Designing a minibinder against a bacterial DUF1858 domain-containing protein

Target: MTVSTKISKDTTIEEITENHPQLIKPLKKYGIKCIACGEPVWGTIEDNAKNKGIENIDEIVVSLNNILGEE

Starting binder: NHYEIETRKIVTQILYLLDYVESEDVYISEEDKSDISQYIIRLLLRLRAMGEPRLYRIHLYRIRRILSKIKSKKFIKAKKMVESLIKEAQ

Predicted structure:
């Protein structure tokens, strides 16, 4: 019943902001901003990670899914 | 019911965003706080538009006061007022 909702590097920031808002702060800690100009940032987790030069996206996605499992 | 599910989803976003903007364990610039505040205001306005007509008048006054607190960057008070609004809607 508490099956974690799985996200991937292809998940959009808009989906995170709307459906998994608990991940907004963890993403910021990894350097990924979720909100700009009063709305969710465009693109996927992968798109935004690449724009910031973040290379450990697979590890980040695992960490985010672990957080969802704690809920 | 659809309105209850949508209301809960919007309120959940607002509460996490208010907690995030107050966070002390992650740096958020004043520009970022302003951007987050704008999104919270949009969510509050959406919540107001979705209100059940019979209860809407009470929530309208509460939402207006919450909006005022967010515009003045009083996020701790705004969060408490949102939490109180949820309890009274139950």
């Amino acid at each position: 019943m508490t099956v974690s909702t799985k996200i991937s590097k292809d998940t959009t920031i808009e989906e995170i902001t709307e459906n998994h808002p608990q991940l907004i702060k963890p993403l910021k800690k990894y350097g990924i901003k979720c909100i700009a100009c009063g709305e969710p940032v465009w693109g996927t987790i992968e798109d935004n990670a690449k724009n910031k030069g973040i290379e450990n996206i697979d590890e980040i996605v695992v960490s985010l899914n672990n957080i969802l499992g704690e809920e | 019911n659809h309105y209850e599910i949508e209301t809960r989803k919007i309120v959940t976003q607002i509460l996490y965003l208010l907690d995030y903007v107050e966070s002390e364990d992650v740096y958020i610039s004043e520009e970022d706080k302003s951007d987050i505040s704008q999104y919270i205001i949009r969510l509050l306005l959406r919540l107001r538009a979705m209100g059940e007509p019979r209860l809407y008048r009470i929530h309208l006054y509460r939402i207006r006061r919450i909006l005022s607190k967010i515009k003045s960057k009083k996020f701790i008070k705004a969060k408490k007022m949102v939490e109180s609004l949820i309890k009274e809607a139950q």

All structures and outcomes here come from computer prediction, and none has been measured.

1. Q: The starting binder is the first working design. What does T12K/I63L, in helices 1 and 3, do to it? A: The mutant is a better predicted binder and becomes the working design. Binder T12 only grazed target P21, whereas the longer lysine lies against the proline ring. Binder Y16 also gains packing on target I24 and a hydrogen bond to the target K25 backbone. Position 63 has no lasting target contact with either side chain, so K12 is the likelier contributor, though the two mutations are not separated.

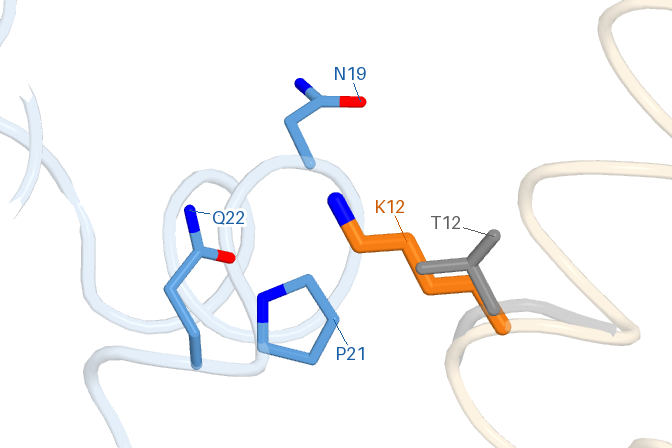
T12K beside target N19, P21 and Q22, with the old side chain gray, the new one orange and target residues blue. Only one of the repeated predictions is pictured each time, with dashes for its possible hydrogen bonds; the text counts only contacts that most of the models share.

2. Q: How does K12T/R42K, in helices 1 and 2, compare with the working design? A: It is a poorer predicted binder and is dropped. Restoring threonine gives up the packing on target P21, and binder Y16 loses its recent gains. Binder K42 keeps the arginine's salt bridge to target E39 and its hydrogen bond to the target G38 backbone, which suggests that the loss comes from position 12.

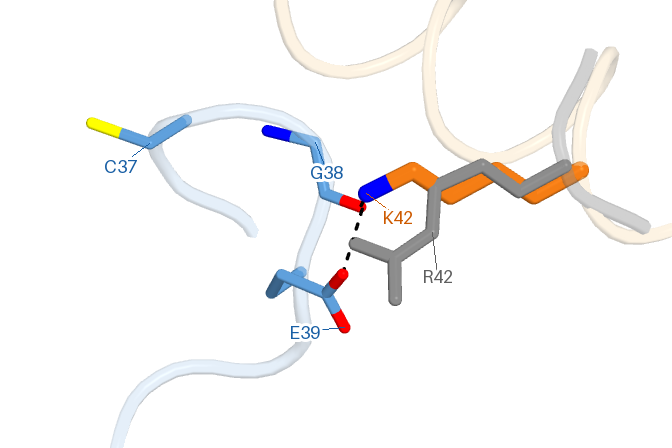
R42K with target C37, G38 and E39.

3. Q: What follows from Y16L/Y20D, which replaces two tyrosines on helix 1? A: The result is a far poorer predicted binder, and it is discarded. Binder Y16 covered target P21, Q22 and I24, but leucine reaches only P21. Binder Y20 lay against target I24, K25 and K28, while aspartate hardly meets the surface. Lysine stems offer nonpolar packing, and a short acid apparently cannot replace a ring there despite its complementary charge. How the loss divides between the mutations is unknown.

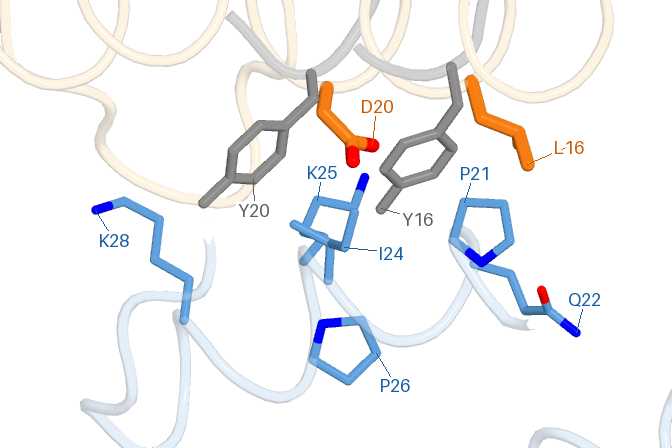
Y16L/Y20D with target P21, Q22, I24, K25, P26 and K28.

4. Q: V26F/I36N alters the loop after helix 1 and a site on helix 2. How does it fare? A: Predicted binding is poorer, so the working design stands. Binder V26 nestled against target K25, K28 and K29, and the bulkier phenylalanine finds no stable contact. Binder N36 still touches target I35, but sets a polar amide against a hydrophobic side chain. Either change could be responsible.

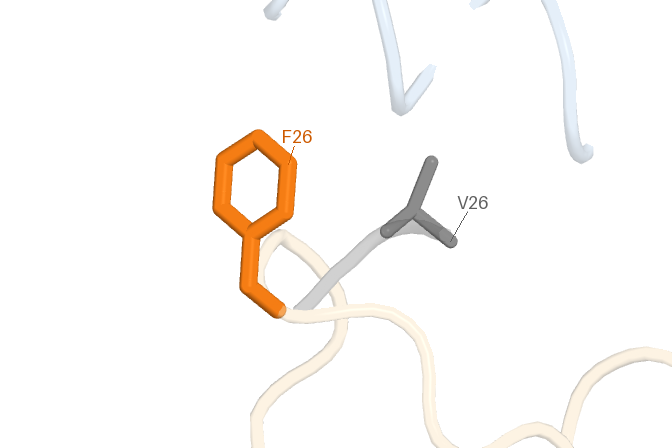
V26F, with the old binder overlaid on the new pose and no target residue near enough to draw.

5. Q: What is the effect of K12R/Y39F, in helices 1 and 2? A: Predicted binding is about the same, and neither mutation is kept. Binder R12 preserves the packing on target P21 and adds hydrogen bonds to target Q22 and the N19 backbone. Without the hydroxyl, binder F39 loses target T17 but still covers I35, G38 and P40. Both substitutions may be tolerated, or a gain may offset a loss.

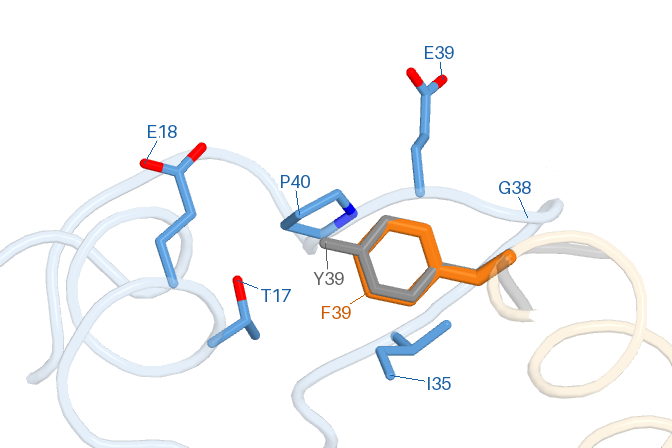
Y39F with target T17, E18, I35, G38, E39 and P40.

6. Q: And D25Y/Y39W, which puts larger aromatics in the first loop and helix 2? A: This mutant is a poorer predicted binder and is set aside. Binder D25 formed salt bridges with target K25 and K29, while the uncharged tyrosine makes no lasting contact. Binder W39 keeps target I35 and P40 but trades T17 and G38 for E39. The lost charge, the ring's altered fit or both could account for the decline.

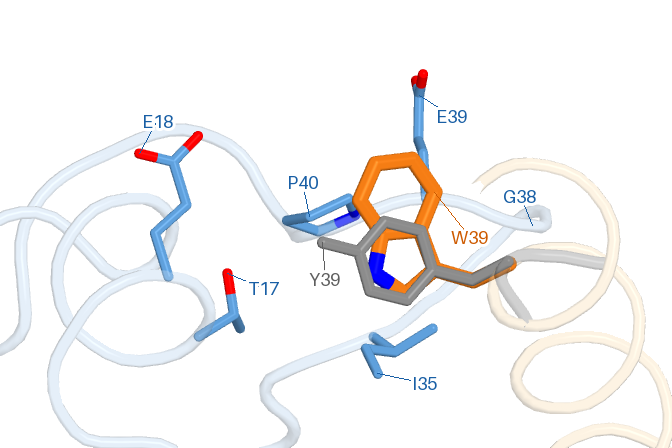
Y39W with target T17, E18, I35, G38, E39 and P40.

7. Q: What happens with I36A/K74V, in helix 2 and a later loop? A: It is a better predicted binder and takes over as the working design. Local contacts do not explain this: binder A36 only brushes target I35, where isoleucine packed, and position 74 stays off the interface. Elsewhere, binder Q13, L17 and Y27 gain packing on target P21, I24 and K25 respectively, while binder Y16 and D25 lose some contacts. The binder may settle differently, but neither mutation can be credited alone.

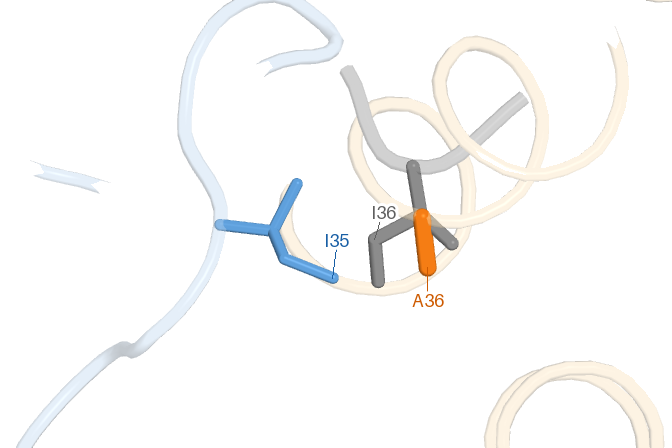
I36A with target I35.

8. Q: Where does Y16G/D25N, in helix 1 and the first loop, leave the design? A: It gives a poorer predicted binder and is not adopted. Glycine removes the ring that rested on target P21 and Q22, and it generally makes helices less stable. Neutral N25 loses the binder's aspartate salt bridge to target K25. The result fits a need for a ring at 16, although the lost charge may also count.

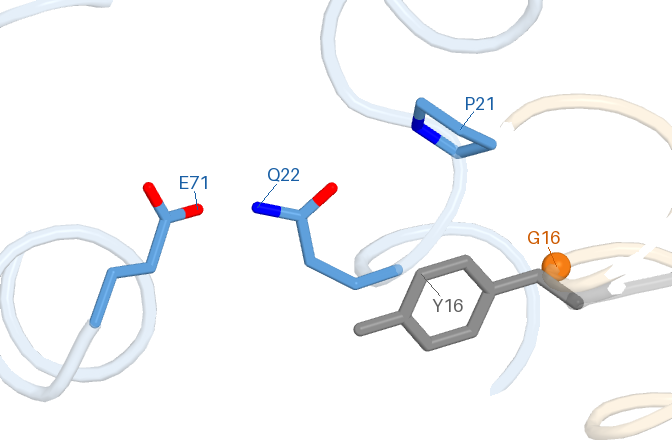
Y16G with target P21, Q22 and E71.

9. Q: How does D25E/R42M, in the first loop and helix 2, compare? A: The two designs are roughly equal predicted binders, so the working design stays. Binder E25 only skims target K25 and K29, and M42 gives up the arginine's salt bridge to target E39. Meanwhile binder D19 pairs with target K25. Neither original salt bridge seems essential, perhaps in part because another acid can serve that lysine.

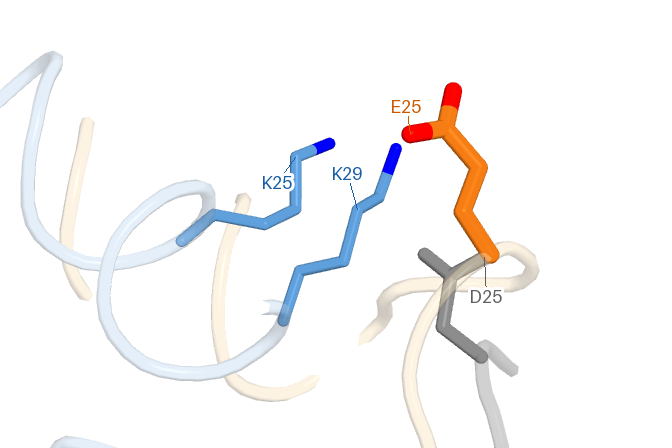
D25E with target K25 and K29.

10. Q: What comes of V74P/K77G, in the later loop and helix 4? A: Predicted binding barely moves, and the mutant is not carried forward. Neither position holds a target contact before or after. Contacts shift around target K25, with binder D19 and V26 stepping in for D25 and Y27, which suggests that this area has several comparable arrangements.

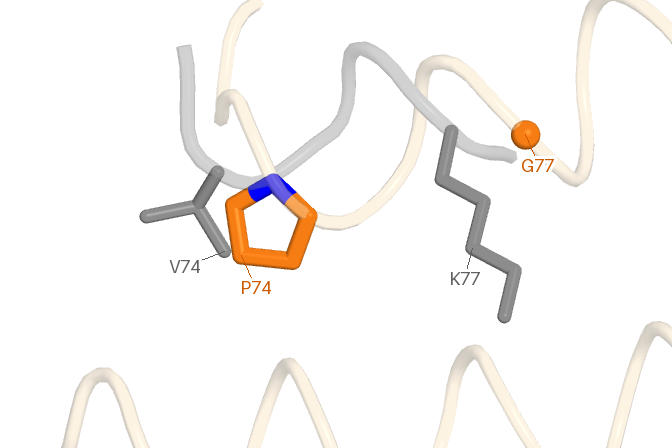
V74P/K77G, with the old binder overlaid on the new pose and no target residue within drawing range.

11. Q: K12L/I28H changes helix 1 and the first loop. What is the outcome? A: A poorer predicted binder results, and it is dropped. Binder L12 scarcely reaches target P21, much like the original threonine, so hydrophobicity alone seems not to replace lysine's reach. Binder I28 packed against target K25, a contact that the more polar histidine loses. Both losses could contribute.

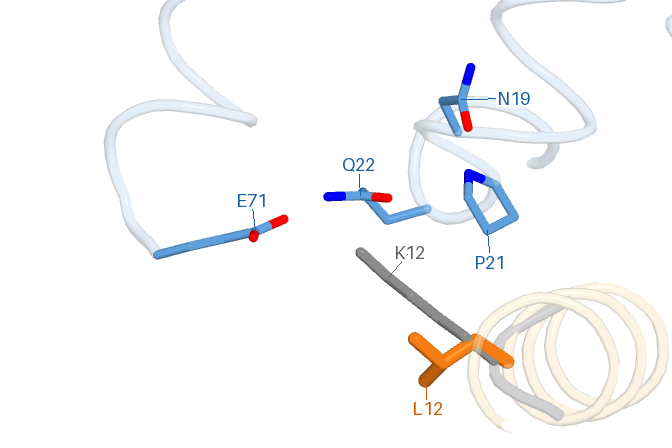
K12L with target N19, P21, Q22 and E71.

12. Q: What does D35Q/Q38H, both on helix 2, do? A: It makes a comparable predicted binder and is not kept. Binder Q35 loses the aspartate's salt bridge to target K33, but retains packing on target A36 and the hydrogen bond to the C37 backbone, and adds one to the G38 backbone. An amide suits such exposed backbone, which may make up for the charge. Binder position 38 remains at the fringe.

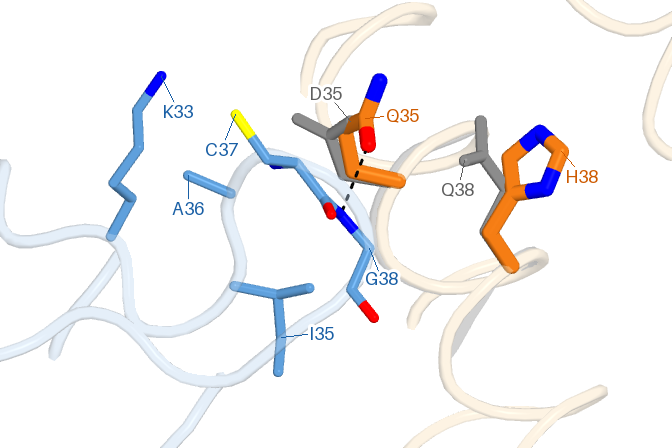
D35Q/Q38H with target K33, I35, A36, C37 and G38.

13. Q: How does D32K/Y39F, also on helix 2, perform? A: The mutant is a far poorer predicted binder and is discarded. Binder D32 formed salt bridges with target K28 and K33. Lysine forfeits both and brings a positive charge close to K33. Binder F39 keeps the tyrosine's packing partners here, and it appeared in mutant 5 without a net cost, so the charge reversal is the probable cause.

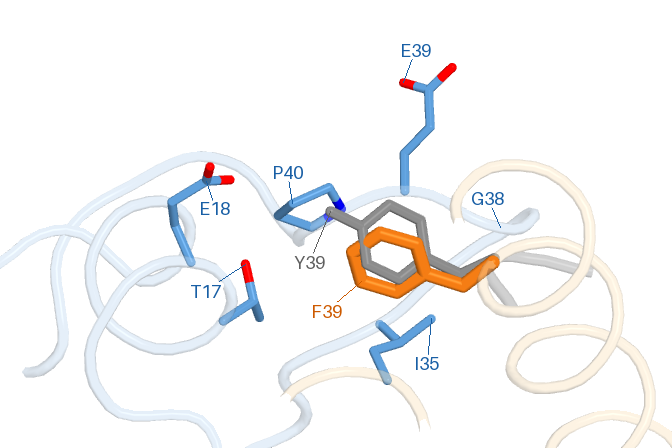
Y39F with target T17, E18, I35, G38, E39 and P40.

14. Q: What about Y27F/A36V, in the first loop and helix 2? A: Predicted binding is essentially unchanged, as is the working design. Binder Y27 lay across target K25, K28 and K29, whereas phenylalanine only grazes K28. Binder V36, like alanine, hardly touches target I35. The tyrosine's packing thus looks replaceable, possibly by new contacts from binder D19 and S23 to target K25.

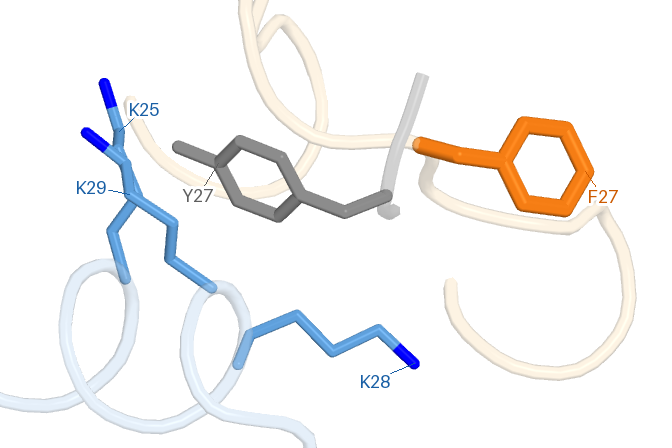
Y27F with target K25, K28 and K29.

15. Q: S23D/Y27D adds two acids to the first loop. How does that turn out? A: It is a poorer predicted binder and is set aside. Binder D23 forms a salt bridge with target K25, which serine only brushed, but binder D25 loses its own. D27 gives up the tyrosine's packing. Since F27 also lost that packing without a net penalty, the trouble may be crowded negative charges or the complete removal of the ring.

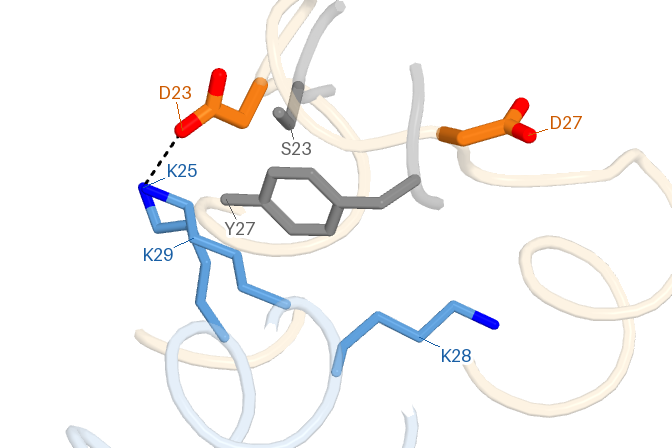
S23D/Y27D with target K25, K28 and K29.

16. Q: What is the effect of E31Q/Q38R, on helix 2? A: The mutant is about as good a predicted binder, and it is not adopted. Binder position 31 only skirts target K33, and position 38 only skirts target C37 and G38, both before and after. Charge seems to matter little at these edge sites, unlike at neighboring position 32.

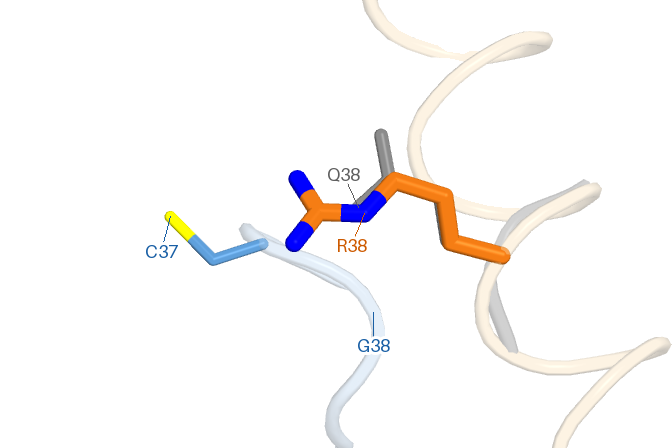
Q38R with target C37 and G38.

17. Q: How does K12R/I41L, in helices 1 and 2, compare? A: Predicted binding is much the same, so the working design remains. Binder R12 packs on target P21 as lysine did and adds a hydrogen bond to target Q22, while position 41 has no lasting target contact. Together with mutant 5, this suggests that either long, basic side chain serves at 12.

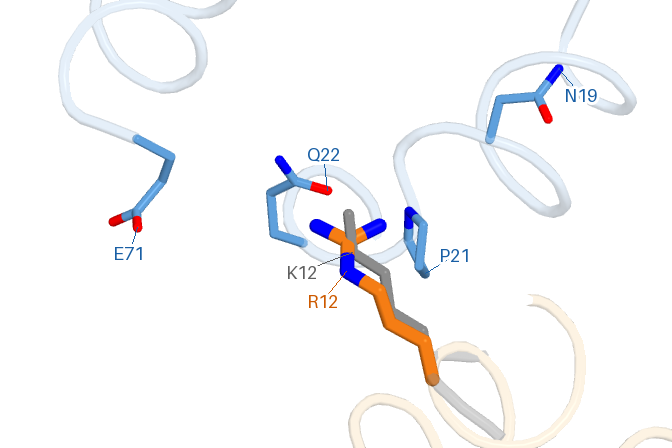
K12R with target N19, P21, Q22 and E71.

The best design overall is mutant 7, which carries T12K/I36A/I63L/K74V. It is a far better predicted binder than the start, and its interface is modelled with confidence.

Final binder: NHYEIETRKIVKQILYLLDYVESEDVYISEEDKSDASQYIIRLLLRLRAMGEPRLYRIHLYRLRRILSKIKSKVFIKAKKMVESLIKEAQ

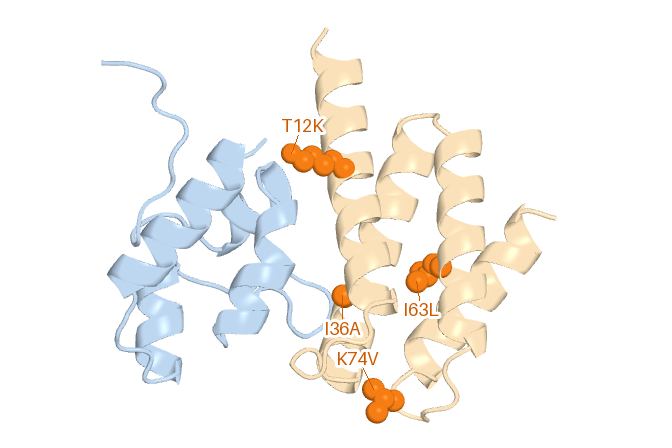
The final complex, with the target pale blue, the binder pale orange and side chains that differ from the start as orange spheres.

What does this target want? Since mutations came in pairs, each preference is an inference. On binder helix 1, the predictions favor lysine or arginine at 12 to reach target P21, and tyrosines at 16 and 20 to cover the surface from target P21 to K28. Binder Q13 and L17, never varied, add packing.

On helix 2, they favor an acid at 32, facing target K28 and K33, and tyrosine or phenylalanine at 39, over target I35, G38 and P40. Position 35 accepts aspartate or glutamine for hydrogen bonding to the target backbone, and alanine or valine suits 36. The connecting loop does best with an acid at 25, a ring at 27 and the original V26 and I28 near the target's lysines. Positions 31, 38 and 42 appear permissive.

Above all, the predictions argue against a positive charge at 32 and against replacing the helix 1 tyrosines with smaller residues. Threonine or leucine at 12, phenylalanine at 26, asparagine at 36, tryptophan at 39 and extra loop acids at 23 and 27 also appeared only in designs with poorer predicted binding than their comparators.